User: What surface does this 74-residue minibinder cover on the serine/threonine phosphatase stp from Bacillota?

Target: MQAEALSHTGLVRPGNEDYFILDVERGLLAVADGMGGHQAGEVASQLALRALADKLFNGPEGEPLPRLLAAAAFANEVVYRSSLSSQEREGMGTTMTAVWVTGSRAYLTHIGDSRAYLFRDGQLQVLTDDHSYVGELVRRGGLTAEEARLHPRRNILTRALGTEVRVEIDSRELELKTGDRLLLCTDGLYEVIPDAELASILGENLSLAATARKLLDLALERGGPDNITVVLGLYD

Starting binder: RREEFEEFKEKFEDFLKEMEDSEVKILILMFLFQIIEDADEADEIYDNFDFDGLTPDNFDDVADELMDEFGLDD

Co-folded model of the target and the binder:
């Protein structure tokens, strides 16, 4: 597997509260979009992904998806307990979208409104459901995807990691085919670049590095209103 | 910083008791984020320290070694 990542504060925010993992050797790709005042969001995203990776790779052996889910649950406990350590961290949390590639399979855990996509045979497929107010409306047929992208309340999450002692974490697995590309991103990318445009750019047959750069540069050109994180994987 | 470490230990004593050996190092990172204002600096210290042999039982000794090595006990 090959992978590339770029993360940028954007042009409006004072700091970058996104975090990512790019672990090609062990097959782990992840993004997190932290939230909370006084740098609590930065702490939440970093703790979450560090705890995920540590538990996954240093914890008990077992079936891949249960292992990844246990690592996600541990990440939740770490962030939640850290949020109780001071008033400044109260209510902090993060999104977390992680893909673990082992053999010919990918295992995914997801909470929040960061996203994972599969690009295969010229087609872009969203692998995740947004855990947001507008995401629920889209799934129930109350909004189109474009209406949700432009909605005034698009940033209201219904689930986030570390906000409660127990949280519901989505999971799935899929079989990979040679040439498959995985895109993990935070909302700073997909809020300014619609899925049809993501698919078009991924279909240009650029290198992973050039694709990531083009996606980031386009989001910045469109104002960079939020932190922007892009992680691309190529299954080869 | 020693006083902050003791307060941290009291808050997380029950969590530490439940941890497996391989999990204990994340508690060091939680502490570093509490005492270091710059999250990137805390994360860099975490990456550059060798946690081999860390357990719930020797947590105090290893944390002391880390604080001495990176000059955090001032």
């Amino acid at each position: 597997m090959q992978a590339e990542a770029l993360s940028h504060t954007g042009l409006v925010r004072p700091g970058n509260e996104d975090y990512f993992i790019l672990d090609v050797e062990r097959g782990l790709l992840a993004v997190a979009d932290g939230m909370g005042g006084h740098q609590a969001g930065e702490v939440a995203s970093q703790l979450a992904l560090r705890a995920l990776a540590d538990k996954l790779f240093n914890g008990p052996e077992g079936e891949p998806l249960p292992r990844l889910l246990a690592a996600a649950a541990f990440a939740n406990e770490v962030v939640y307990r850290s949020s109780l350590s001071s008033q400044e961290r109260e209510g902090m949390g993060t999104t977390m979208t992680a893909v673990w590639v082992t053999g010919s399979r990918a295992y995914l855990t997801h909470i929040g409104d960061s996203r994972a996509y599969l690009f295969r045979d010229g087609q872009l497929q969203v692998l995740t459901d947004d855990h947001s107010y507008v995401g629920e409306l889209v799934r129930r047929g109350g909004l189109t995807a474009e209406e949700a992208r432009l909605h005034p309340r698009r940033n209201i999450l219904t689930r986030a990691l570390g906000t409660e002692v127990r949280v519901e974490i989505d999971s799935r697995e899929l079989e990979l085919k040679t040439g498959d590309r995985l895109l993990l991103c935070t909302d700073g990318l997909y809020e300014v670049i619609p899925d049809a445009e993501l698919a078009s750019i991924l279909g240009e047959n650029l290198s992973l590095a050039a694709t990531a750069r083009k996606l980031l540069d386009l989001a910045l050109e469109r104002g960079g209103p939020d932190n922007i994180t892009v992680v691309l994987g190529l299954y080869d | 910083r020693r006083e902050e470490f003791e307060e941290f230990k009291e808050k997380f004593e029950d969590f530490l008791k439940e941890m497996e050996d391989s999990e204990v190092k994340i508690l060091i990172l939680m502490f570093l984020f509490q005492i270091i204002e710059d999250a990137d600096e805390a994360d860099e210290i975490y990456d550059n320290f060798d946690f081999d042999g860390l357990t719930p039982d020797n947590f105090d000794d290893v944390a002391d070694e880390l604080m001495d090595e990176f000059g955090l006990d001032d």

Model: Mainly two target helices, where hydrophobic Leu47, Phe74 and Val78 are bordered by polar Gln46, Arg50, Asp54 and Arg81. All structures and binding changes here are computed, not measured.

User: Would replacing the starting binder with the Phe33Asn + Ala39Lys + Tyr46Ser variant improve it?

Model: No, a large setback is predicted. In the binder's second helix, Phe33 lies against target Val43, Gln46 and Leu47. In its third, Ala39 meets target Glu42, while Tyr46 rests on target Arg50 and hydrogen-bonds to Asp54. The variant has no reliable pose, perhaps because both aromatic rings are gone.

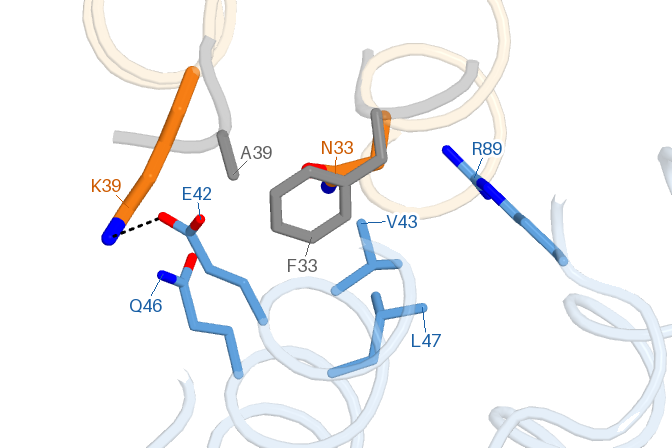
Phe33Asn + Ala39Lys near target Glu42, Val43 and Leu47, with old side chains gray, new ones orange and target residues blue. Each close-up shows one of several predicted models, with close polar atoms joined by dashes; some don't hold up in repeat predictions, and the text doesn't count them.

User: Does binding rise after Glu20Tyr + Met30Ala + Tyr46Lys?

Model: No, predicted binding falls sharply, and the binder's placement becomes uncertain. Its loop residue Glu20 only grazes target Pro60, but second-helix Met30 nestles among target Leu47, Val78, Arg81 and Ser82. Alanine probably leaves a gap there, though losing the binder's Tyr46 ring may also matter.

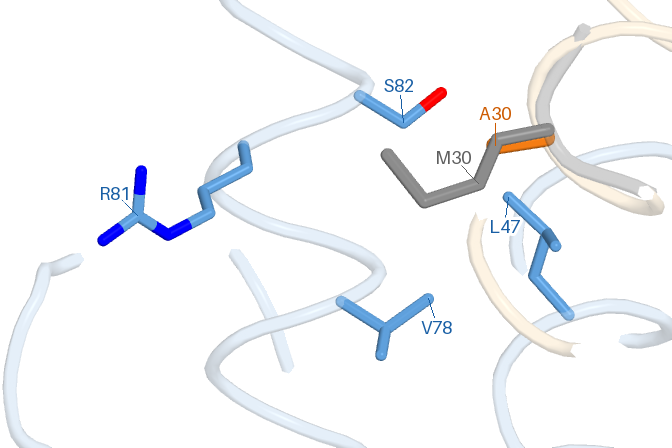
Met30Ala overlaid on the earlier pose, near target Leu47, Val78, Arg81 and Ser82.

User: Estimate whether Glu20Gln + Ile26Glu + Asp40Leu improves, impairs or maintains binding.

Model: It likely impairs binding severely. Binder Glu20 and Asp40 merely brush the target, whereas second-helix Ile26 sits among target Leu47, Arg50, Ala51, Phe74 and Val78. No dependable pose emerges, and burying a charge in this mostly hydrophobic patch is a plausible cause.

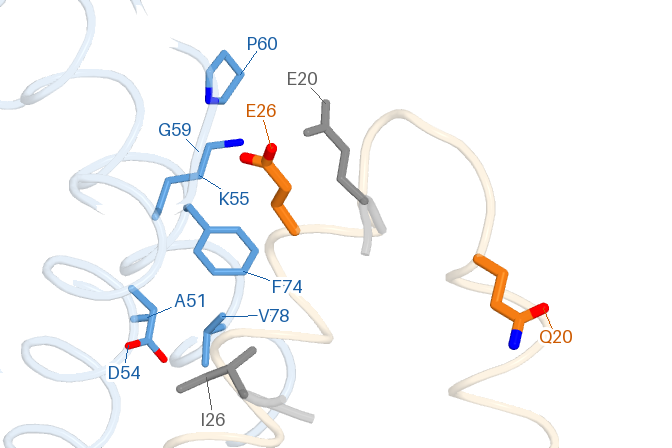
Ile26Glu + Glu20Gln overlaid on the earlier pose, near target Ala51, Pro60, Phe74 and Val78.

User: Is Lys11Ile enhancing, neutral or detrimental for affinity?

Model: Neutral, by prediction. Lys11, in the binder's first helix, hydrogen-bonds to the backbone of target Ser85, which isoleucine hardly reaches. Binder Phe15 also loses contact with target Val78. That hydrogen bond seems dispensable, and the starting design remains the current lead.

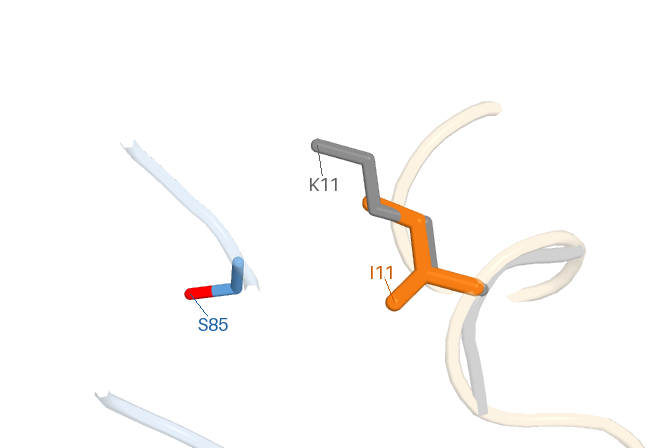
Lys11Ile beside target Ser85.

User: Would Lys25Arg + Ile26Trp + Asp38Leu improve on the current lead?

Model: No, it is a large predicted setback, with no trustworthy pose. Binder Lys25 forms a salt bridge with target Asp54, which arginine could in principle preserve, and loop residue Asp38 skims target Gln39. Tryptophan may be too bulky for binder Ile26's niche, although that swap is not isolated.

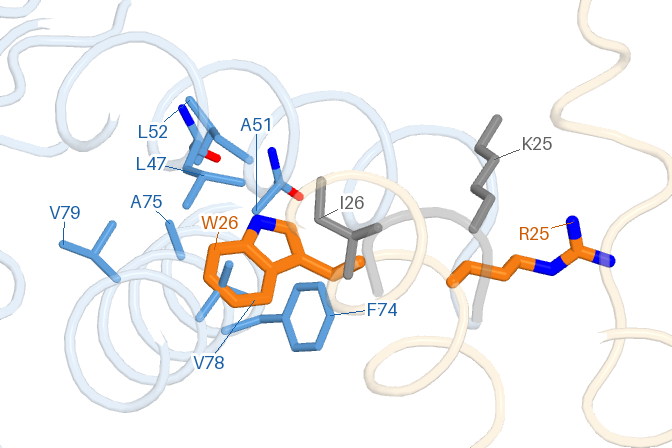
Ile26Trp + Lys25Arg overlaid on the earlier pose, near target Leu47, Ala51, Phe74 and Val78.

User: Determine whether binding rises after Phe12Gln.

Model: Yes, predicted binding rises. The binder's first-helix Phe12 lies against target Arg81 and Ser85, whereas glutamine hydrogen-bonds to that arginine. An amide may suit this polar edge better than a hydrophobic ring. This variant becomes the current lead.

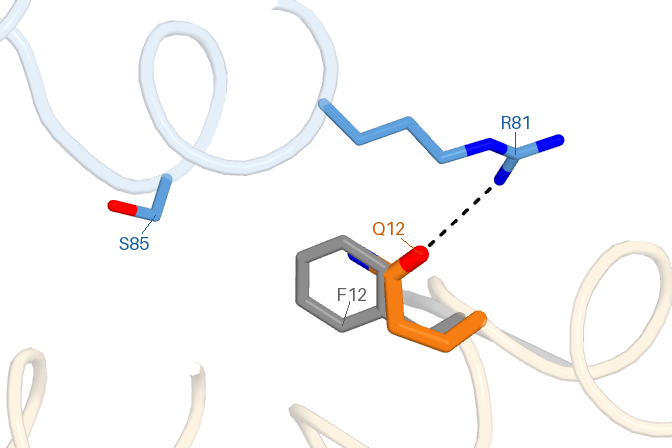
Phe12Gln beside target Arg81 and Ser85.

User: Does Met19Ile improve, impair or maintain binding?

Model: It likely impairs binding. Either side chain in this binder loop contacts target Phe74. Elsewhere, binder Gln12 loses its hydrogen bond to target Arg81, while binder Asp40 gains one to target Gln46. That trade does not clearly explain the decline.

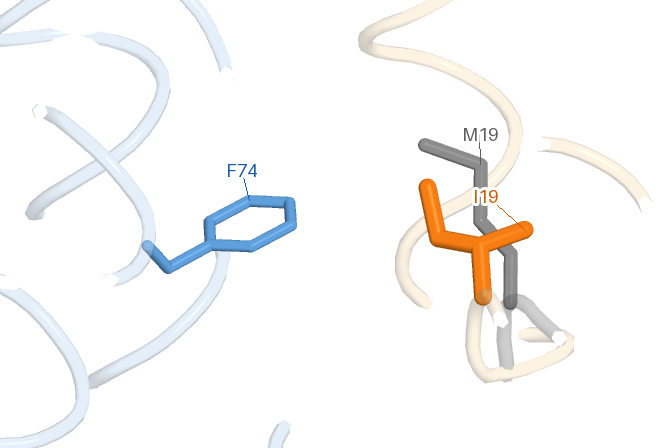
Met19Ile beside target Phe74.

User: Classify the effect of Phe15Asn + Ser22Ala + Met30Phe on affinity.

Model: Strongly detrimental in the prediction, which cannot place the binder reliably. Its first-helix Phe15 covers target Phe74, Glu77, Val78 and Arg81, and its loop residue Ser22 hydrogen-bonds to the backbone of target Asn58. The swaps remove that ring and hydroxyl and replace flexible binder Met30 with a rigid ring. Any of these could contribute.

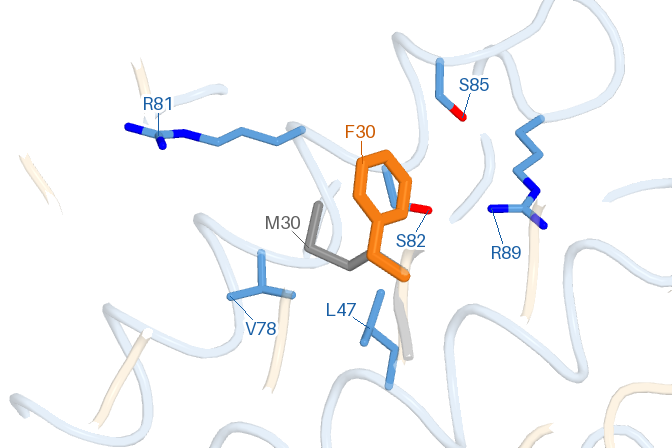
Met30Phe among target Leu47, Val78, Arg81 and Ser82.

User: Would trading the current lead for Glu23His + Phe33Tyr + Asp43Leu help?

Model: Yes, an improvement is predicted. In the binder's loop, His23 gives up glutamate's salt bridge to target Lys55, instead resting against Lys55 and Asn58 and hydrogen-bonding to target Asp54. Binder Tyr33 keeps the ring's contacts with target Val43 and Leu47 and adds a hydrogen bond to Gln46.

In the binder's third helix, Leu43 exchanges a salt bridge with target Arg50 for packing against target Tyr19, Gln46 and Arg50. Binder Asp40 also gains a hydrogen bond to target Gln46. Closer fit may outweigh the lost charge pairs, but no single swap can take the credit. All three enter the current lead.

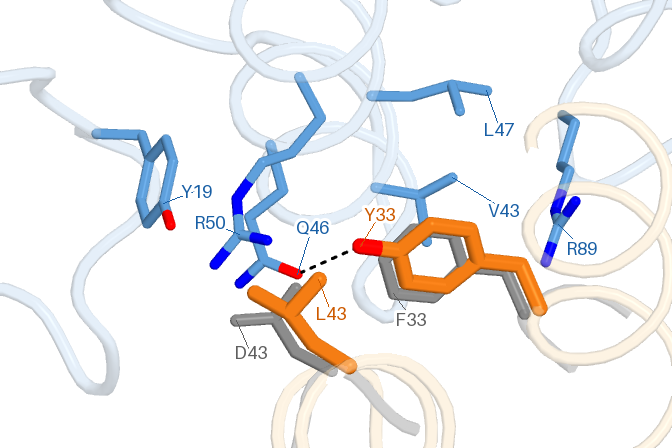
Phe33Tyr + Asp43Leu near target Tyr19, Val43, Gln46, Leu47 and Arg50.

User: Does binding rise with Glu20Asp + Leu29Phe + Glu37Ser?

Model: No, computed binding falls steeply. In the binder's second helix, Phe29 contacts target Leu47 and Arg50 just as leucine does. In its loops, Asp20 loses target Pro60 and position 37 still only grazes target Gln39. Binder Met19 also leaves target Phe74, and binder His23 loses its hydrogen bond to target Asp54. The larger ring may be shifting the interface.

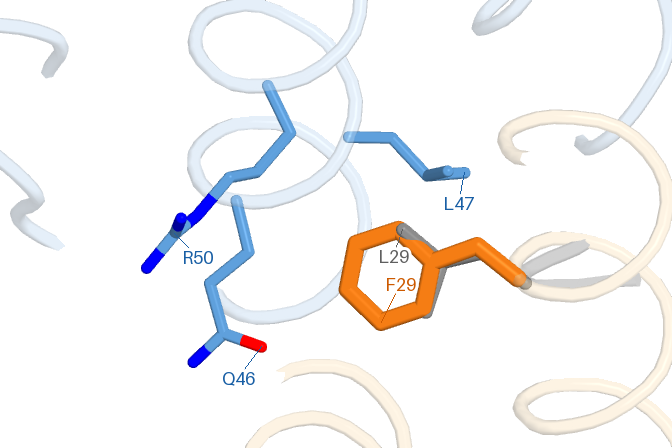
Leu29Phe beside target Gln46, Leu47 and Arg50.

User: Estimate what Asp40Met does to binding.

Model: It likely impairs binding severely. Asp40, in the binder's third helix, hydrogen-bonds to target Gln46, and with methionine there is no convincing pose. Since this is the only swap, the position appears to favor a short polar side chain over a long hydrophobic one.

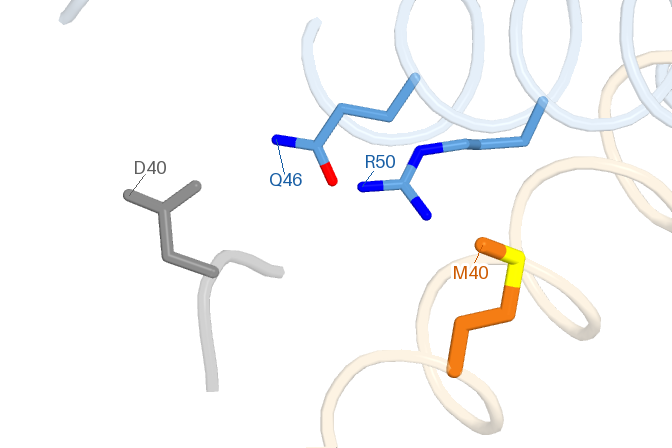
Asp40Met overlaid on the earlier pose, near target Gln46 and Arg50.

User: Is Glu13Ala + Met19Ile + Gln34Glu enhancing, neutral or detrimental?

Model: Enhancing, according to the prediction. The swapped residues' contacts do not explain why: binder position 13 still has no stable partner, 19 stays on target Phe74, and 34 stays on target Ser85.

Elsewhere, binder Lys11 gains a hydrogen bond to target Ser85's backbone, binder Glu18 a salt bridge to target Arg81, and binder His23 packing against target Asp54. Binder Gln12 loses its bond to target Arg81, and binder Glu20 loosens from target Pro60. All three swaps join the current lead, including Met19Ile, which is unfavorable alone in an earlier background.

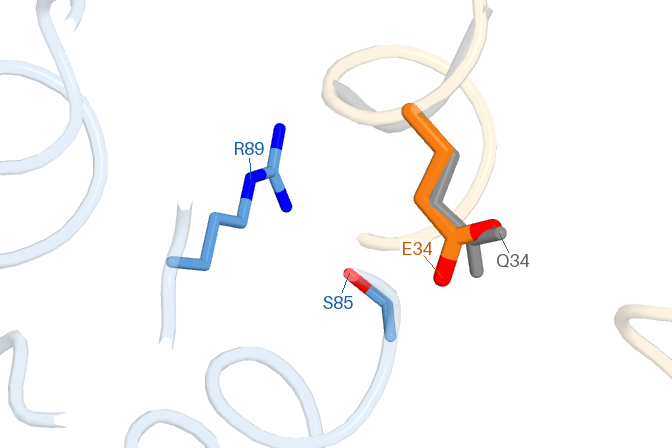
Gln34Glu near target Ser85 and Arg89.

User: Would the Asp40Asn variant be an improvement?

Model: No, it is predicted to be a lateral change and is not kept. Asparagine preserves the hydrogen bond to target Gln46. Alongside the methionine result, this suggests that size and hydrogen bonding matter more here than charge.

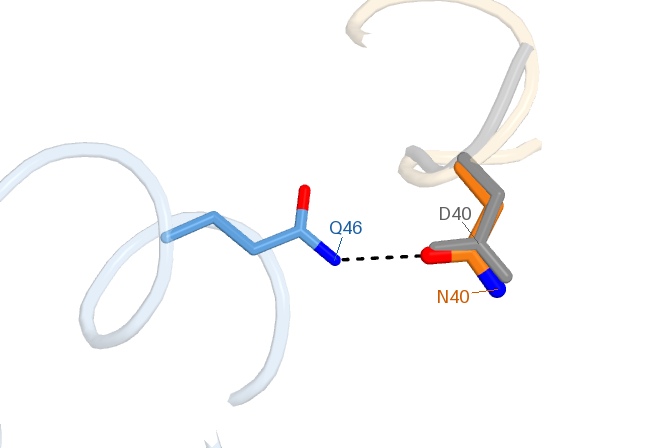
Asp40Asn beside target Gln46.

User: Determine whether binding rises after Phe15Ile + Glu20Met + Tyr46Phe.

Model: No, modelled binding falls a long way. Binder Ile15 keeps target Glu77, Val78 and Arg81 but misses Phe74, while binder positions 20 and 46 make little contact before or after. Binder Glu18 switches its salt bridge from target Arg81 to Lys55, and binder Ser22 and His23 lose their hold on target Asn58. The ring at binder position 15 may help seat this region.

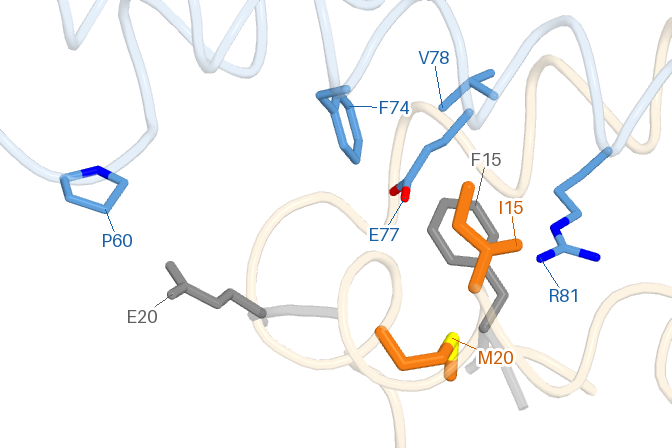
Phe15Ile + Glu20Met near target Pro60, Phe74, Val78 and Arg81.

User: How would you classify Lys11Ile + Leu16Phe + Ala39Pro?

Model: Neutral for predicted affinity. Binder Ile11 trades its hydrogen bond for packing against target Leu84 and Ser85, and binder position 16 still makes no lasting contact. Binder Pro39 settles against target Gln39, Glu42 and Val43, which alanine only brushes, and binder Gln12 gains hydrogen bonds to target Ser85 and Arg81's backbone. The added contacts bring no evident benefit, so the current lead stands.

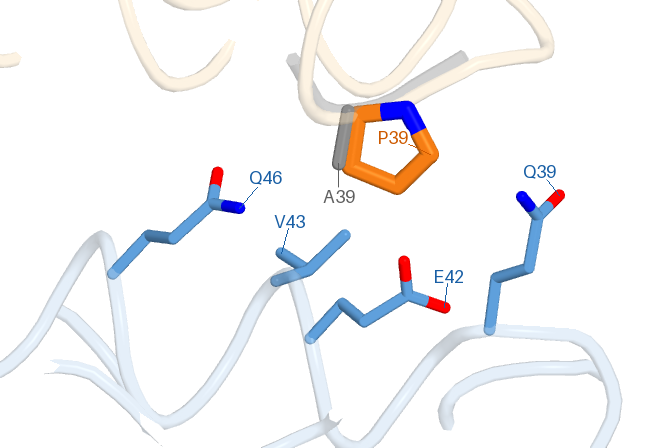
Ala39Pro near target Gln39, Glu42, Val43 and Gln46.

User: Which design is best overall, and what does this target want?

Model: The best carries Phe12Gln + Glu13Ala + Met19Ile + Glu23His + Phe33Tyr + Gln34Glu + Asp43Leu. Its interface is confidently modelled, and it is predicted to bind far better than the start.

Its sequence: RREEFEEFKEKQADFLKEIEDSHVKILILMFLYEIIEDADEALEIYDNFDFDGLTPDNFDDVADELMDEFGLDD

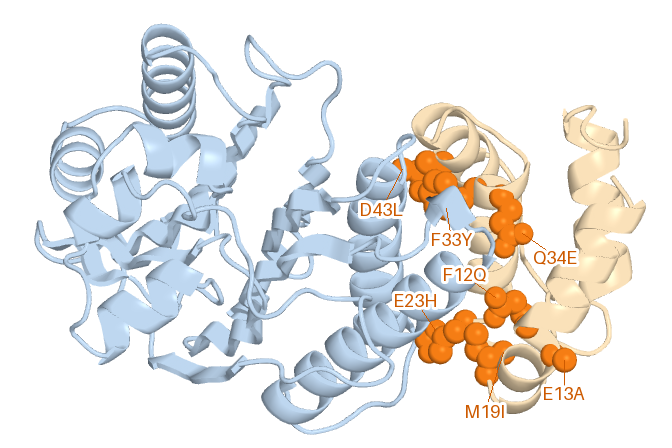
The final complex, with the target pale blue, the binder pale orange and side chains that differ from the start as orange spheres.

The predictions favor a hydrophobic center of binder Phe15, Ile26, Leu29 and Met30 over target Leu47, Phe74 and Val78, with an aromatic ring at binder position 33. Around it, they favor binder Gln12 near target Arg81, binder His23 and Lys25 facing target Asp54, binder Leu43 against target Tyr19 and Arg50, and hydrogen bonds to target Gln46 from binder Tyr33 and aspartate or asparagine at 40.

On the binder, they argue against methionine at 40. More tentatively, because these swaps come in groups, they also disfavor a charge at 26, alanine at 30, bulky rings at 26, 29 or 30, and removing the rings at 15 or 33.